# Tuning a nanobody against SdhE

The target is the FAD assembly factor SdhE from Rhodobacterales.

Target sequence: MIPGENPVTDTETRRKRLKIRAWRRGIKEMDLILGGYADAELAGMDDDQLALFEAVLGENDHDLYSWVTGQTSAPDRFAPLMAALGRRAAGLGR

Starting nanobody, numbered sequentially along the chain: QVQLVETGGGLVQAGGSLRLSCAASGNISSILFMGWFRQAPGKQRELVAAINLAGVTVYADSVKGRFTISRDNTKGSVYLQMNSLKPEDTAVYYCAAISLSSYGFEWNYWGRGTQVTVSS

Co-folded model of the target and the binder:
């Protein structure tokens, strides 16, 4: 076993899998905002940010939509990411 | 159906301030995002600021720090406080809204616009 190597710490493989998960939501509008965010931001995320993004991708699209639009409150740890997704939903891109 | 009516536009000197208001009527309970767009002659319409149902705001970089969006969900109103105005802020300003839909983020409703002119 190579020291420091495991599936979770192979950052490039992890980014590739998260990008696929972001684009494979099955709902066009959620694909666009999550996939677009992944395309723009994944390369710059550290391990903590990747773990947070992975947690967000684990939530169902109904909850994500409700949080981004402000119909319900997101968990505090997700709030900055929901705001960034809201920028994309409003049409600002980044 | 939702109808949006803007007020508060006008002529102001550079460095001055204006406050735009937009009143929504009709099915205002369906509104999720409200926002302000602007269009200068010969340019594409651009998003200036948006605010979601919980009050989370987003701003175009060109207005950040100078403009403040706010909303009153009970009245269905949205406001744009514009400070430190510059000639390049001259445009028709449009109120717009995203209504509840199946996972949609389309700006479905638009006001008729209000002219803002900033003289040097």
């Amino acid at each position: 076993m190579i020291p420091g190597e495991n599936p979770v710490t192979d950052t490039e493989t992890r980014r590739k899998r998260l990008k696929i998960r972001a684009w494979r939501r099955g709902i066009k509008e959620m694909d666009l905002i999550l996939g677009g965010y992944a395309d723009a931001e994944l390369a710059g995320m550290d391990d903590d940010q990747l773990a947070l993004f992975e947690a967000v991708l684990g939530e169902n699209d109904h909850d994500l939509y409700s949080w981004v639009t402000g119909q319900t409150s997101a968990p505090d740890r997700f709030a900055p990411l929901m705001a960034a997704l809201g920028r994309r939903a409003a049409g600002l891109g980044r | 159906q939702v109808q949006l009516v803007e007020t508060g536009g006008g002529l102001v000197q550079a460095g001055g301030s204006l406050r735009l208001s937009c009143a929504a009527s009709g099915n205002i309970s369906s509104i999720l995002f409200m926002g302000w767009f602007r269009q200068a002659p010969g340019k594409q319409r651009e998003l200036v600021a948006a605010i979601n149902l919980a009050g989370v705001t987003v701003y175009a970089d060109s207005v950040k720090g100078r403009f403040t969006i706010s909303r009153d969900n009970t009245k269905g109103s949205v406001y744009l406080q514009m400070n430190s105005l510059k000639p390049e802020d001259t445009a028709v300003y449009y109120c717009a809204a995203i209504s509840l839909s199946s996972y949609g983020f389309e700006w479905n409703y638009w006001g008729r616009g209000t002219q803002v002119t900033v003289s040097s």

All structures and outcomes here are computed predictions, not measurements, and real binding may differ.

## 1. L32F

Binder L32, in CDR1, rests against target Y65, T69 and Q71. Changing it to phenylalanine gives a large predicted loss. F32 keeps only the T69 contact, which suggests that a rigid ring fits this surface less well than a branched aliphatic chain. The starting sequence remains the working design.

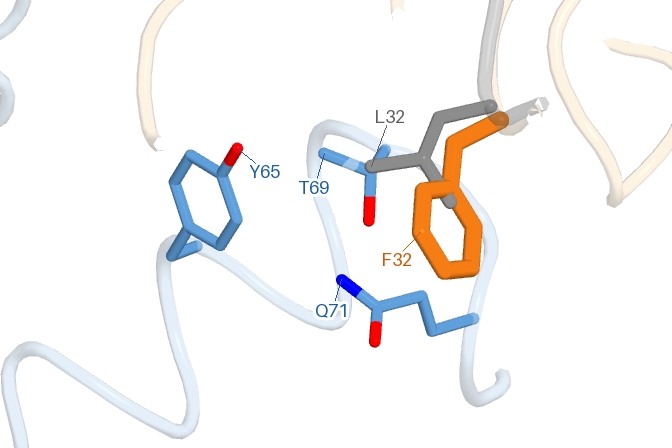
L32F beside target Y65, T69 and Q71, with the old side chain gray, the new one orange and target residues blue. In every panel, a dashed line is a polar contact in that particular model; only those that persist from model to model count as bonds in the text.

## 2. N52D

In CDR2, binder N52 hydrogen-bonds to the backbone of target V68 and touches T69. With aspartate in its place, the predicted loss is large, and the mutant cannot be placed reliably on the target. Asparagine can donate a hydrogen bond to a backbone carbonyl, whereas charged aspartate cannot, which may account for the difference.

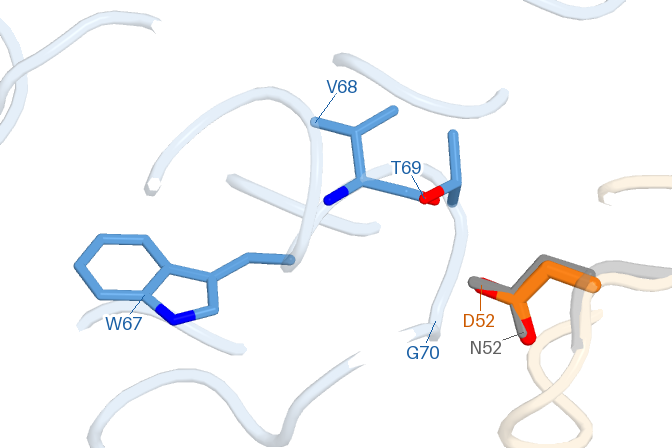
N52D, laid onto the working design's pose, near target W67, V68, T69 and G70.

## 3. L53T

Binder L53, in CDR2, shares a main-chain hydrogen bond with target T69 and lies against G70 and Q71. Threonine here brings a large predicted loss.

T53 hydrogen-bonds to the backbone of that same stretch. Elsewhere, binder F33, F105 and W107 gain contacts, while L47 and V58 lose target L92. The polar bonds probably compensate poorly for leucine's packing, since they replace bonds to water.

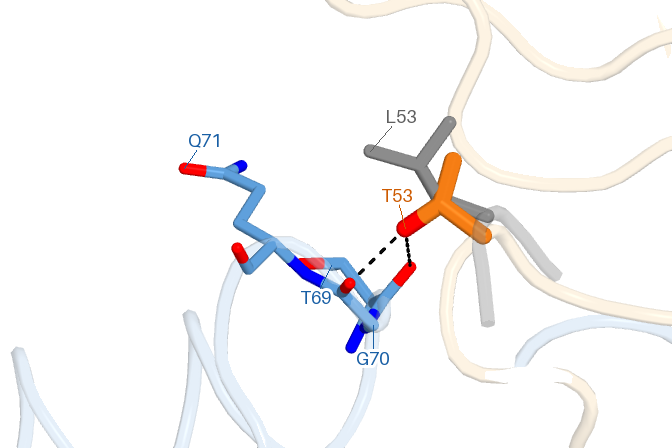
L53T beside target T69, G70 and Q71.

## 4. L53S

Serine now replaces the same leucine, which covers target G70 and Q71. The result is a large predicted loss. No dependable bound arrangement emerges, but a plausible reading is that serine offers too little nonpolar surface.

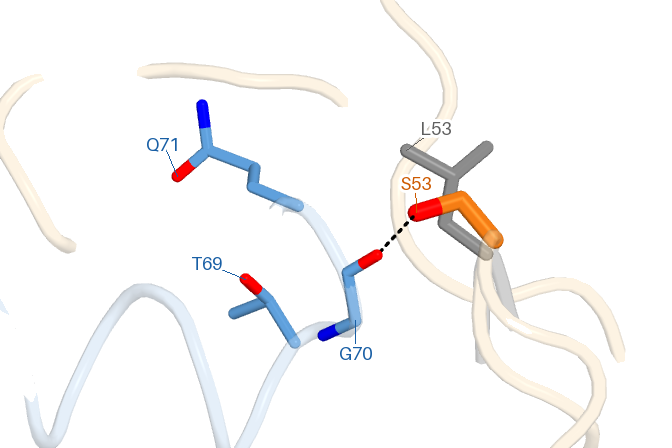
L53S with target T69, G70 and Q71.

## 5. L53I

Isoleucine preserves the size of binder L53, next to target T69, G70 and Q71, but branches closer to the backbone. This mutant shows a predicted loss, milder than with threonine or serine. I53 retains leucine's contacts and binder F105 adds target T69, so the contacts do not explain the loss. The position of the branch may matter.

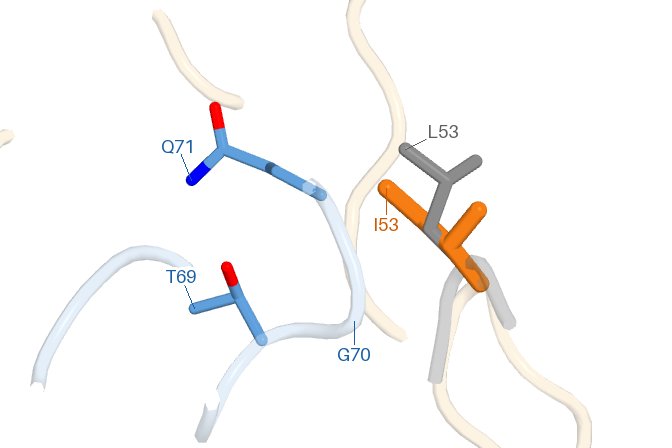
L53I alongside target T69, G70 and Q71.

## 6. Y103R

Binder Y103, in CDR3, touches target I27, H62 and Y65 and hydrogen-bonds to H62. Replacing it with arginine yields a predicted gain, and Y103R enters the working design.

R103 gives up those contacts and only grazes target E29. The backbone hydrogen bond of binder G104 moves from target Y65 to E29, and binder F105 loses target V68. A positive charge near acidic E29 may help, as may a resettling of the loop.

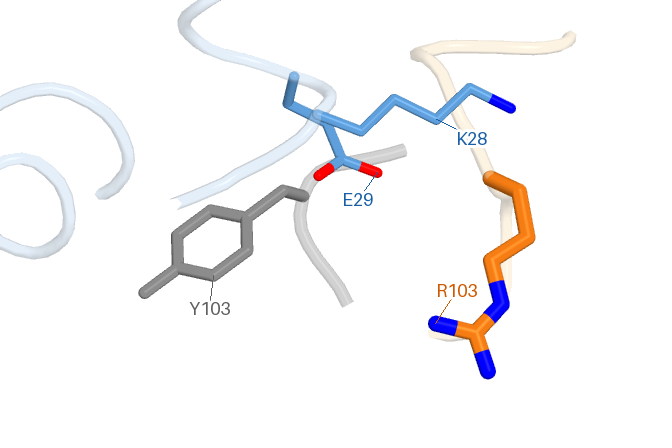
Y103R near target K28 and E29, with the old binder laid onto the new pose.

## 7. L53N

Asparagine, shaped roughly like leucine but polar, replaces binder L53 against target G70 and Q71. A predicted loss follows. N53 keeps the main-chain bond to T69 and the G70 contact but loses Q71. Taken together, the changes here suggest that both leucine's shape and its nonpolar character count.

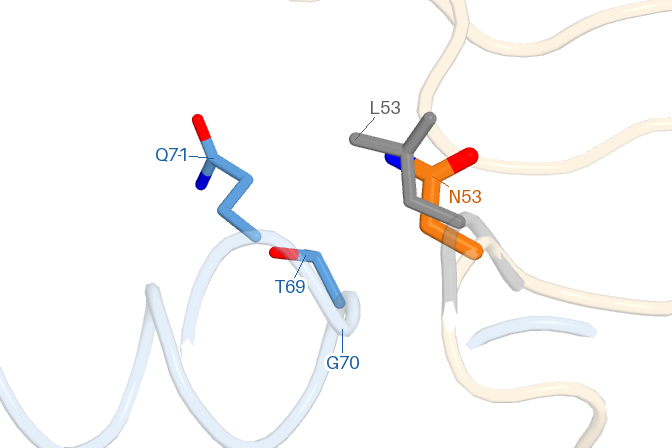
L53N next to target T69, G70 and Q71.

## 8. L32F

Phenylalanine again replaces binder L32 against target Y65, T69 and Q71, this time with R103 present. The predicted loss is large. F32 touches only T69, and its binder neighbor F33 loses that residue. The ring appears to suit this spot poorly with either version of CDR3.

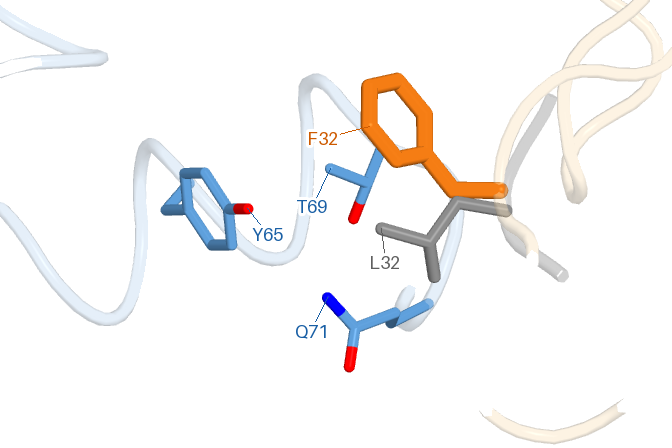
L32F in the R103 background, beside target Y65, T69 and Q71.

## 9. G104S

Binder G104, in CDR3, bonds through its backbone to target E29. Giving it a serine side chain produces a large predicted loss. S104 leans on E29, its backbone bond goes to target Y65, and binder F105 regains target V68. This partly reverses the rearrangement seen with Y103R, so that arrangement may need glycine's flexibility or lack of a side chain.

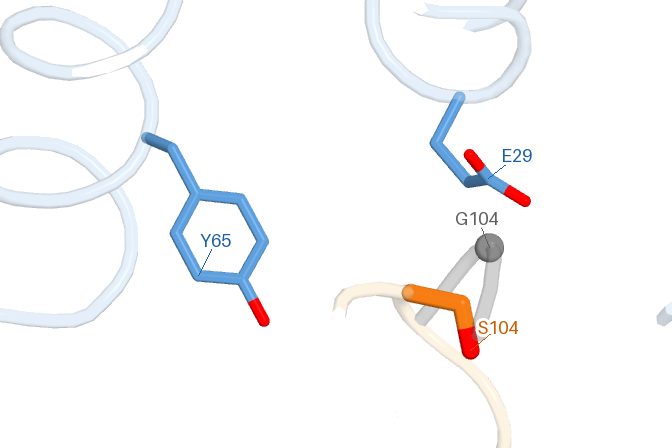
G104S near target E29 and Y65, with the old binder laid onto the new pose.

## 10. F105Y

Binder F105, in CDR3, sits among target E29, I33, Y65 and A89, and tyrosine adds just a hydroxyl to its ring. The mutant suffers a large predicted loss and has no trustworthy modelled position on the target. The likely difficulty is fitting a polar group into a close, mostly nonpolar site.

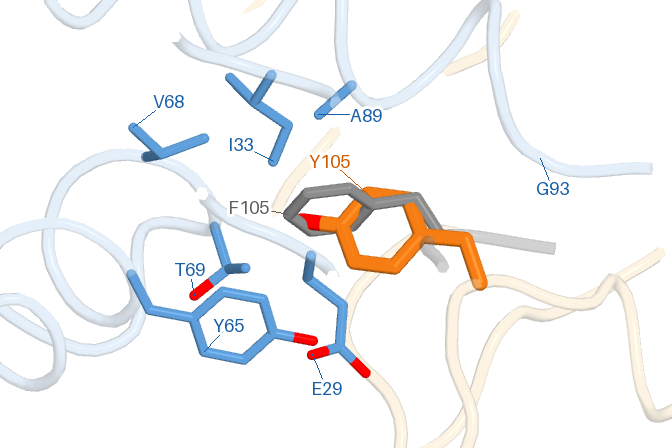
F105Y among target E29, I33, Y65, V68, T69, A89 and G93.

## 11. S102V

Valine replaces binder S102, a CDR3 residue in marginal contact with target E29. This causes a large predicted loss. V102 has no consistent target partner, while binder F105 picks up target T69. These contacts explain little, though a small polar residue may be needed to shape the loop.

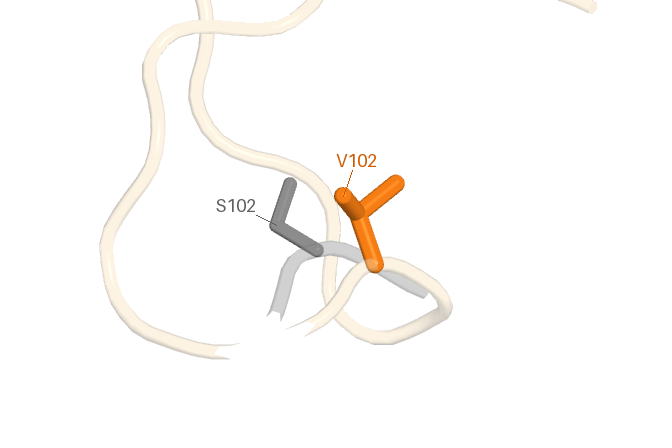
S102V, with no target residue close enough to be drawn.

## 12. W107Y

Binder W107, in CDR3, lies on target A90 and hydrogen-bonds to its backbone. Tyrosine delivers a predicted gain, so W107Y joins Y103R in the working design. Y107 preserves the bond and reaches target G93 and R94, and binder W110 also meets R94. The smaller aromatic donor may fit more easily beside the target's C-terminal tail.

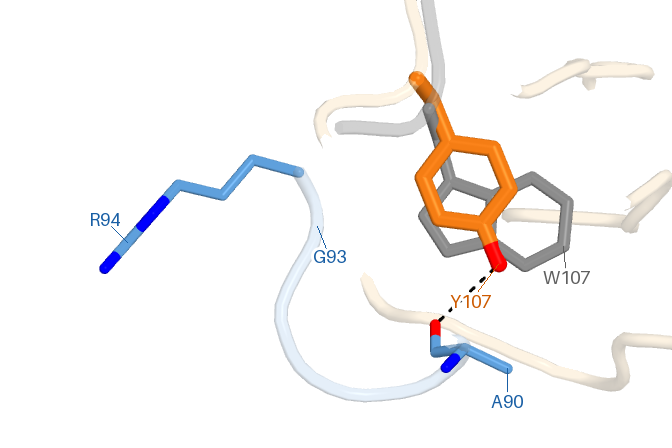
W107Y with target A90, G93 and R94.

## 13. L100R

Binder L100, in CDR3, only brushes target Q71. With arginine, the prediction is essentially unchanged, and the working design keeps leucine. R100 does hydrogen-bond to Q71, but the cost of immobilizing a long, well-hydrated side chain may cancel the benefit.

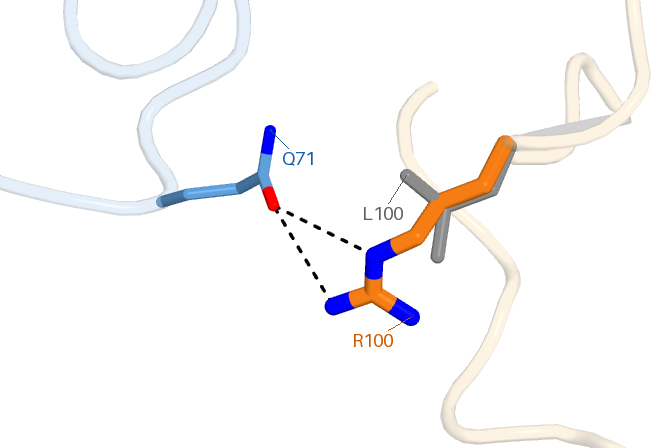
L100R beside target Q71.

## 14. V58W

In CDR2, binder V58 contacts target R87. The change to tryptophan gives a predicted gain and is carried forward with Y103R and W107Y.

W58 spreads across target A83, G86 and R87 and hydrogen-bonds to the A83 backbone. Binder F33 gains target V68, and binder L47 gains G91 and L92, while binder V56, Y107 and W110 lose target A83, G93 and R94, respectively. The small alanine and glycine probably leave room for a broad ring to lie along the helix.

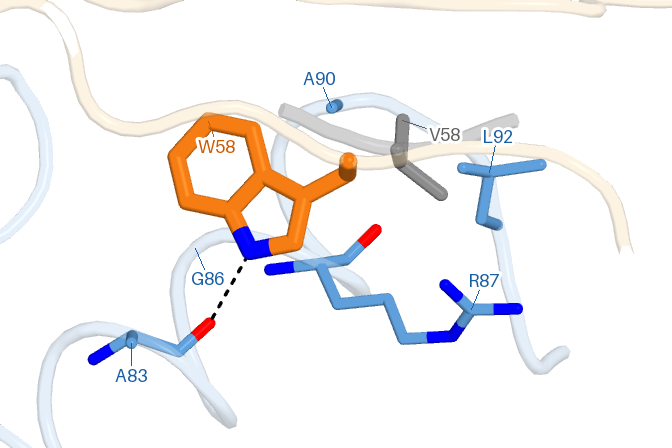
V58W near target A83, G86, R87, A90 and L92.

## 15. G104T

Threonine takes the place of binder G104, whose backbone bonds to target E29. The outcome is a predicted loss. T104 touches the target's L32 but lacks the E29 bond. Serine also lost that bond, which supports the idea that it depends on glycine.

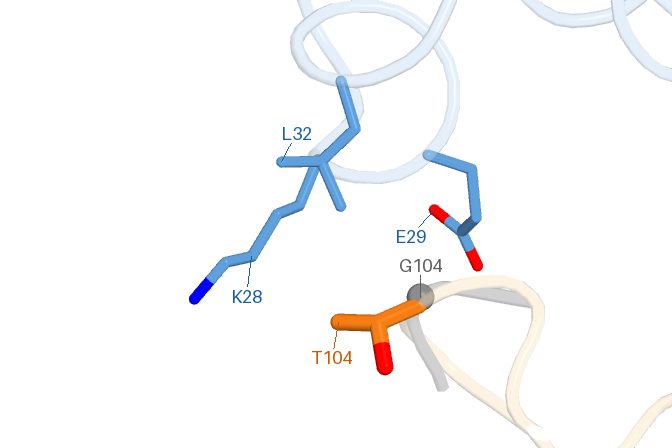
G104T beside target K28, E29 and L32.

## 16. R103K

Lysine keeps the positive charge of binder R103, which lies just within reach of target E29. There is no appreciable predicted gain or loss, and arginine stays. K103 makes similarly faint contact with E29, suggesting that a flexible, positive side chain matters more than arginine's particular geometry.

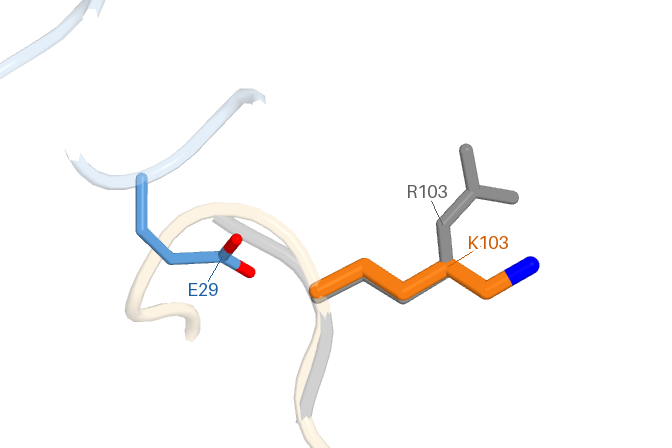
R103K near target E29.

## 17. S102Y

Binder S102, at the fringe of target E29, becomes tyrosine. A large predicted loss results. Y102 finds no lasting target contact, and binder F33 loses target A89, although binder D61 gains a salt bridge to target R87 and binder F105 meets V68. As with valine, the cause may be extra bulk within the loop.

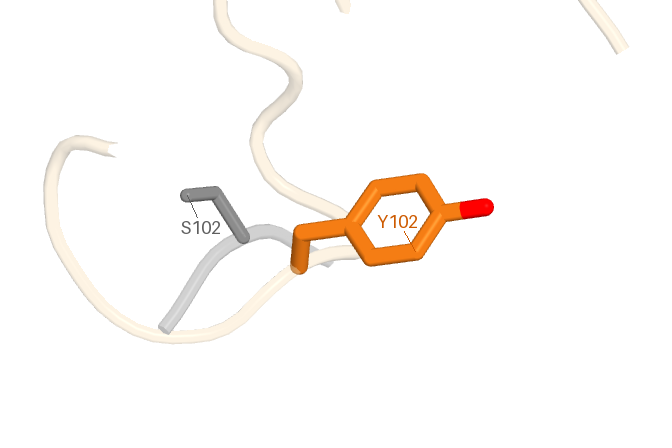
S102Y, with no target residue near enough to appear.

## 18. Y59R

Binder Y59, in CDR2, uses its backbone to hydrogen-bond to target R87. Substituting arginine leads to a predicted loss.

R59 holds no stable target contact. Binder F37, A50 and V56 gain contacts, while F33, L47 and A54 lose target V68, L92 and G70, respectively. Binder K64 already lies near target R87, so further positive charge may repel it and disturb the backbone bond.

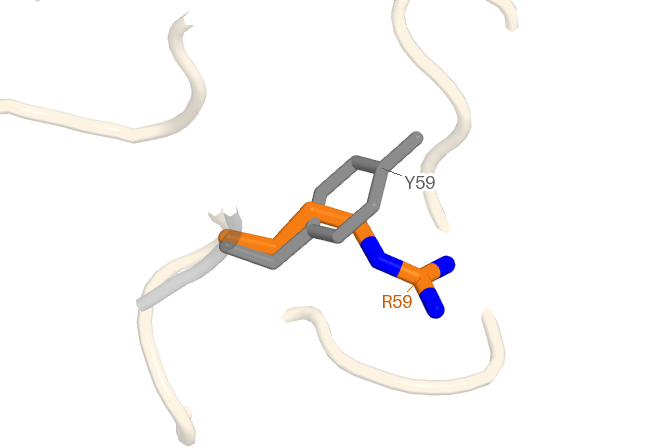
Y59R, with the old binder laid onto the new pose and no target residue close enough to be drawn.

## 19. F105L

Leucine replaces the ring of binder F105 amid target E29, I33, Y65 and A89. This mutant registers a predicted loss, and phenylalanine stays. L105 touches the same residues and binder W58 adds target A90, so the contacts alone give no explanation. Leucine may simply fill the site less completely.

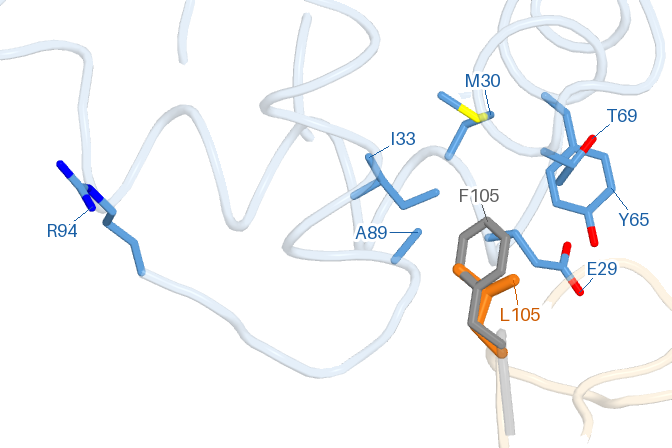
F105L among target E29, M30, I33, Y65, T69, A89 and R94.

## What the predictions favor

The best design carries V58W, Y103R and W107Y, which together give a large predicted gain over the start.

Final sequence: QVQLVETGGGLVQAGGSLRLSCAASGNISSILFMGWFRQAPGKQRELVAAINLAGVTWYADSVKGRFTISRDNTKGSVYLQMNSLKPEDTAVYYCAAISLSSRGFEYNYWGRGTQVTVSS

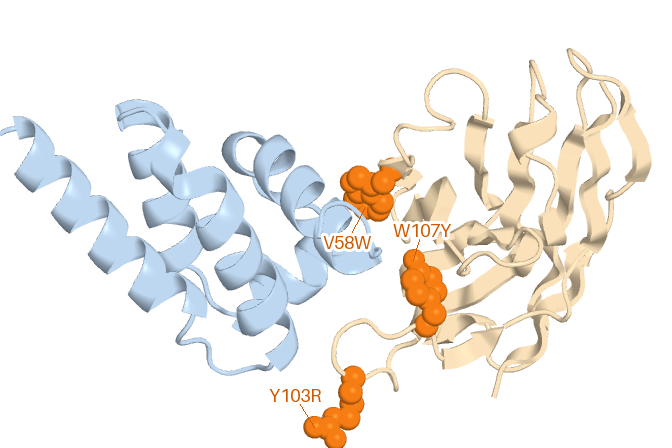
The final complex, with the target pale blue, the binder pale orange and the side chains of V58W, Y103R and W107Y as orange spheres.

Along target Y65 to Q71, the predictions favor leucines at binder positions 32 and 53 and a hydrogen-bonding asparagine at 52. Along target A83 to L92, they favor aromatic residues that also bond to backbone: tryptophan at binder 58 and tyrosine at 107. Binder Y59 adds a backbone bond to target R87, and binder F33, L47 and A54 supply packing, though their alternatives are untested.

Around target E29 and I33, the preferred CDR3 has a small serine at 102, arginine or lysine at 103, glycine at 104 and phenylalanine at 105.

In the binder, the predictions argue against phenylalanine at 32, aspartate at 52, polar or beta-branched residues at 53, arginine at 59, added bulk at 102 or 104, and either adding a hydroxyl to the ring at 105 or removing that ring.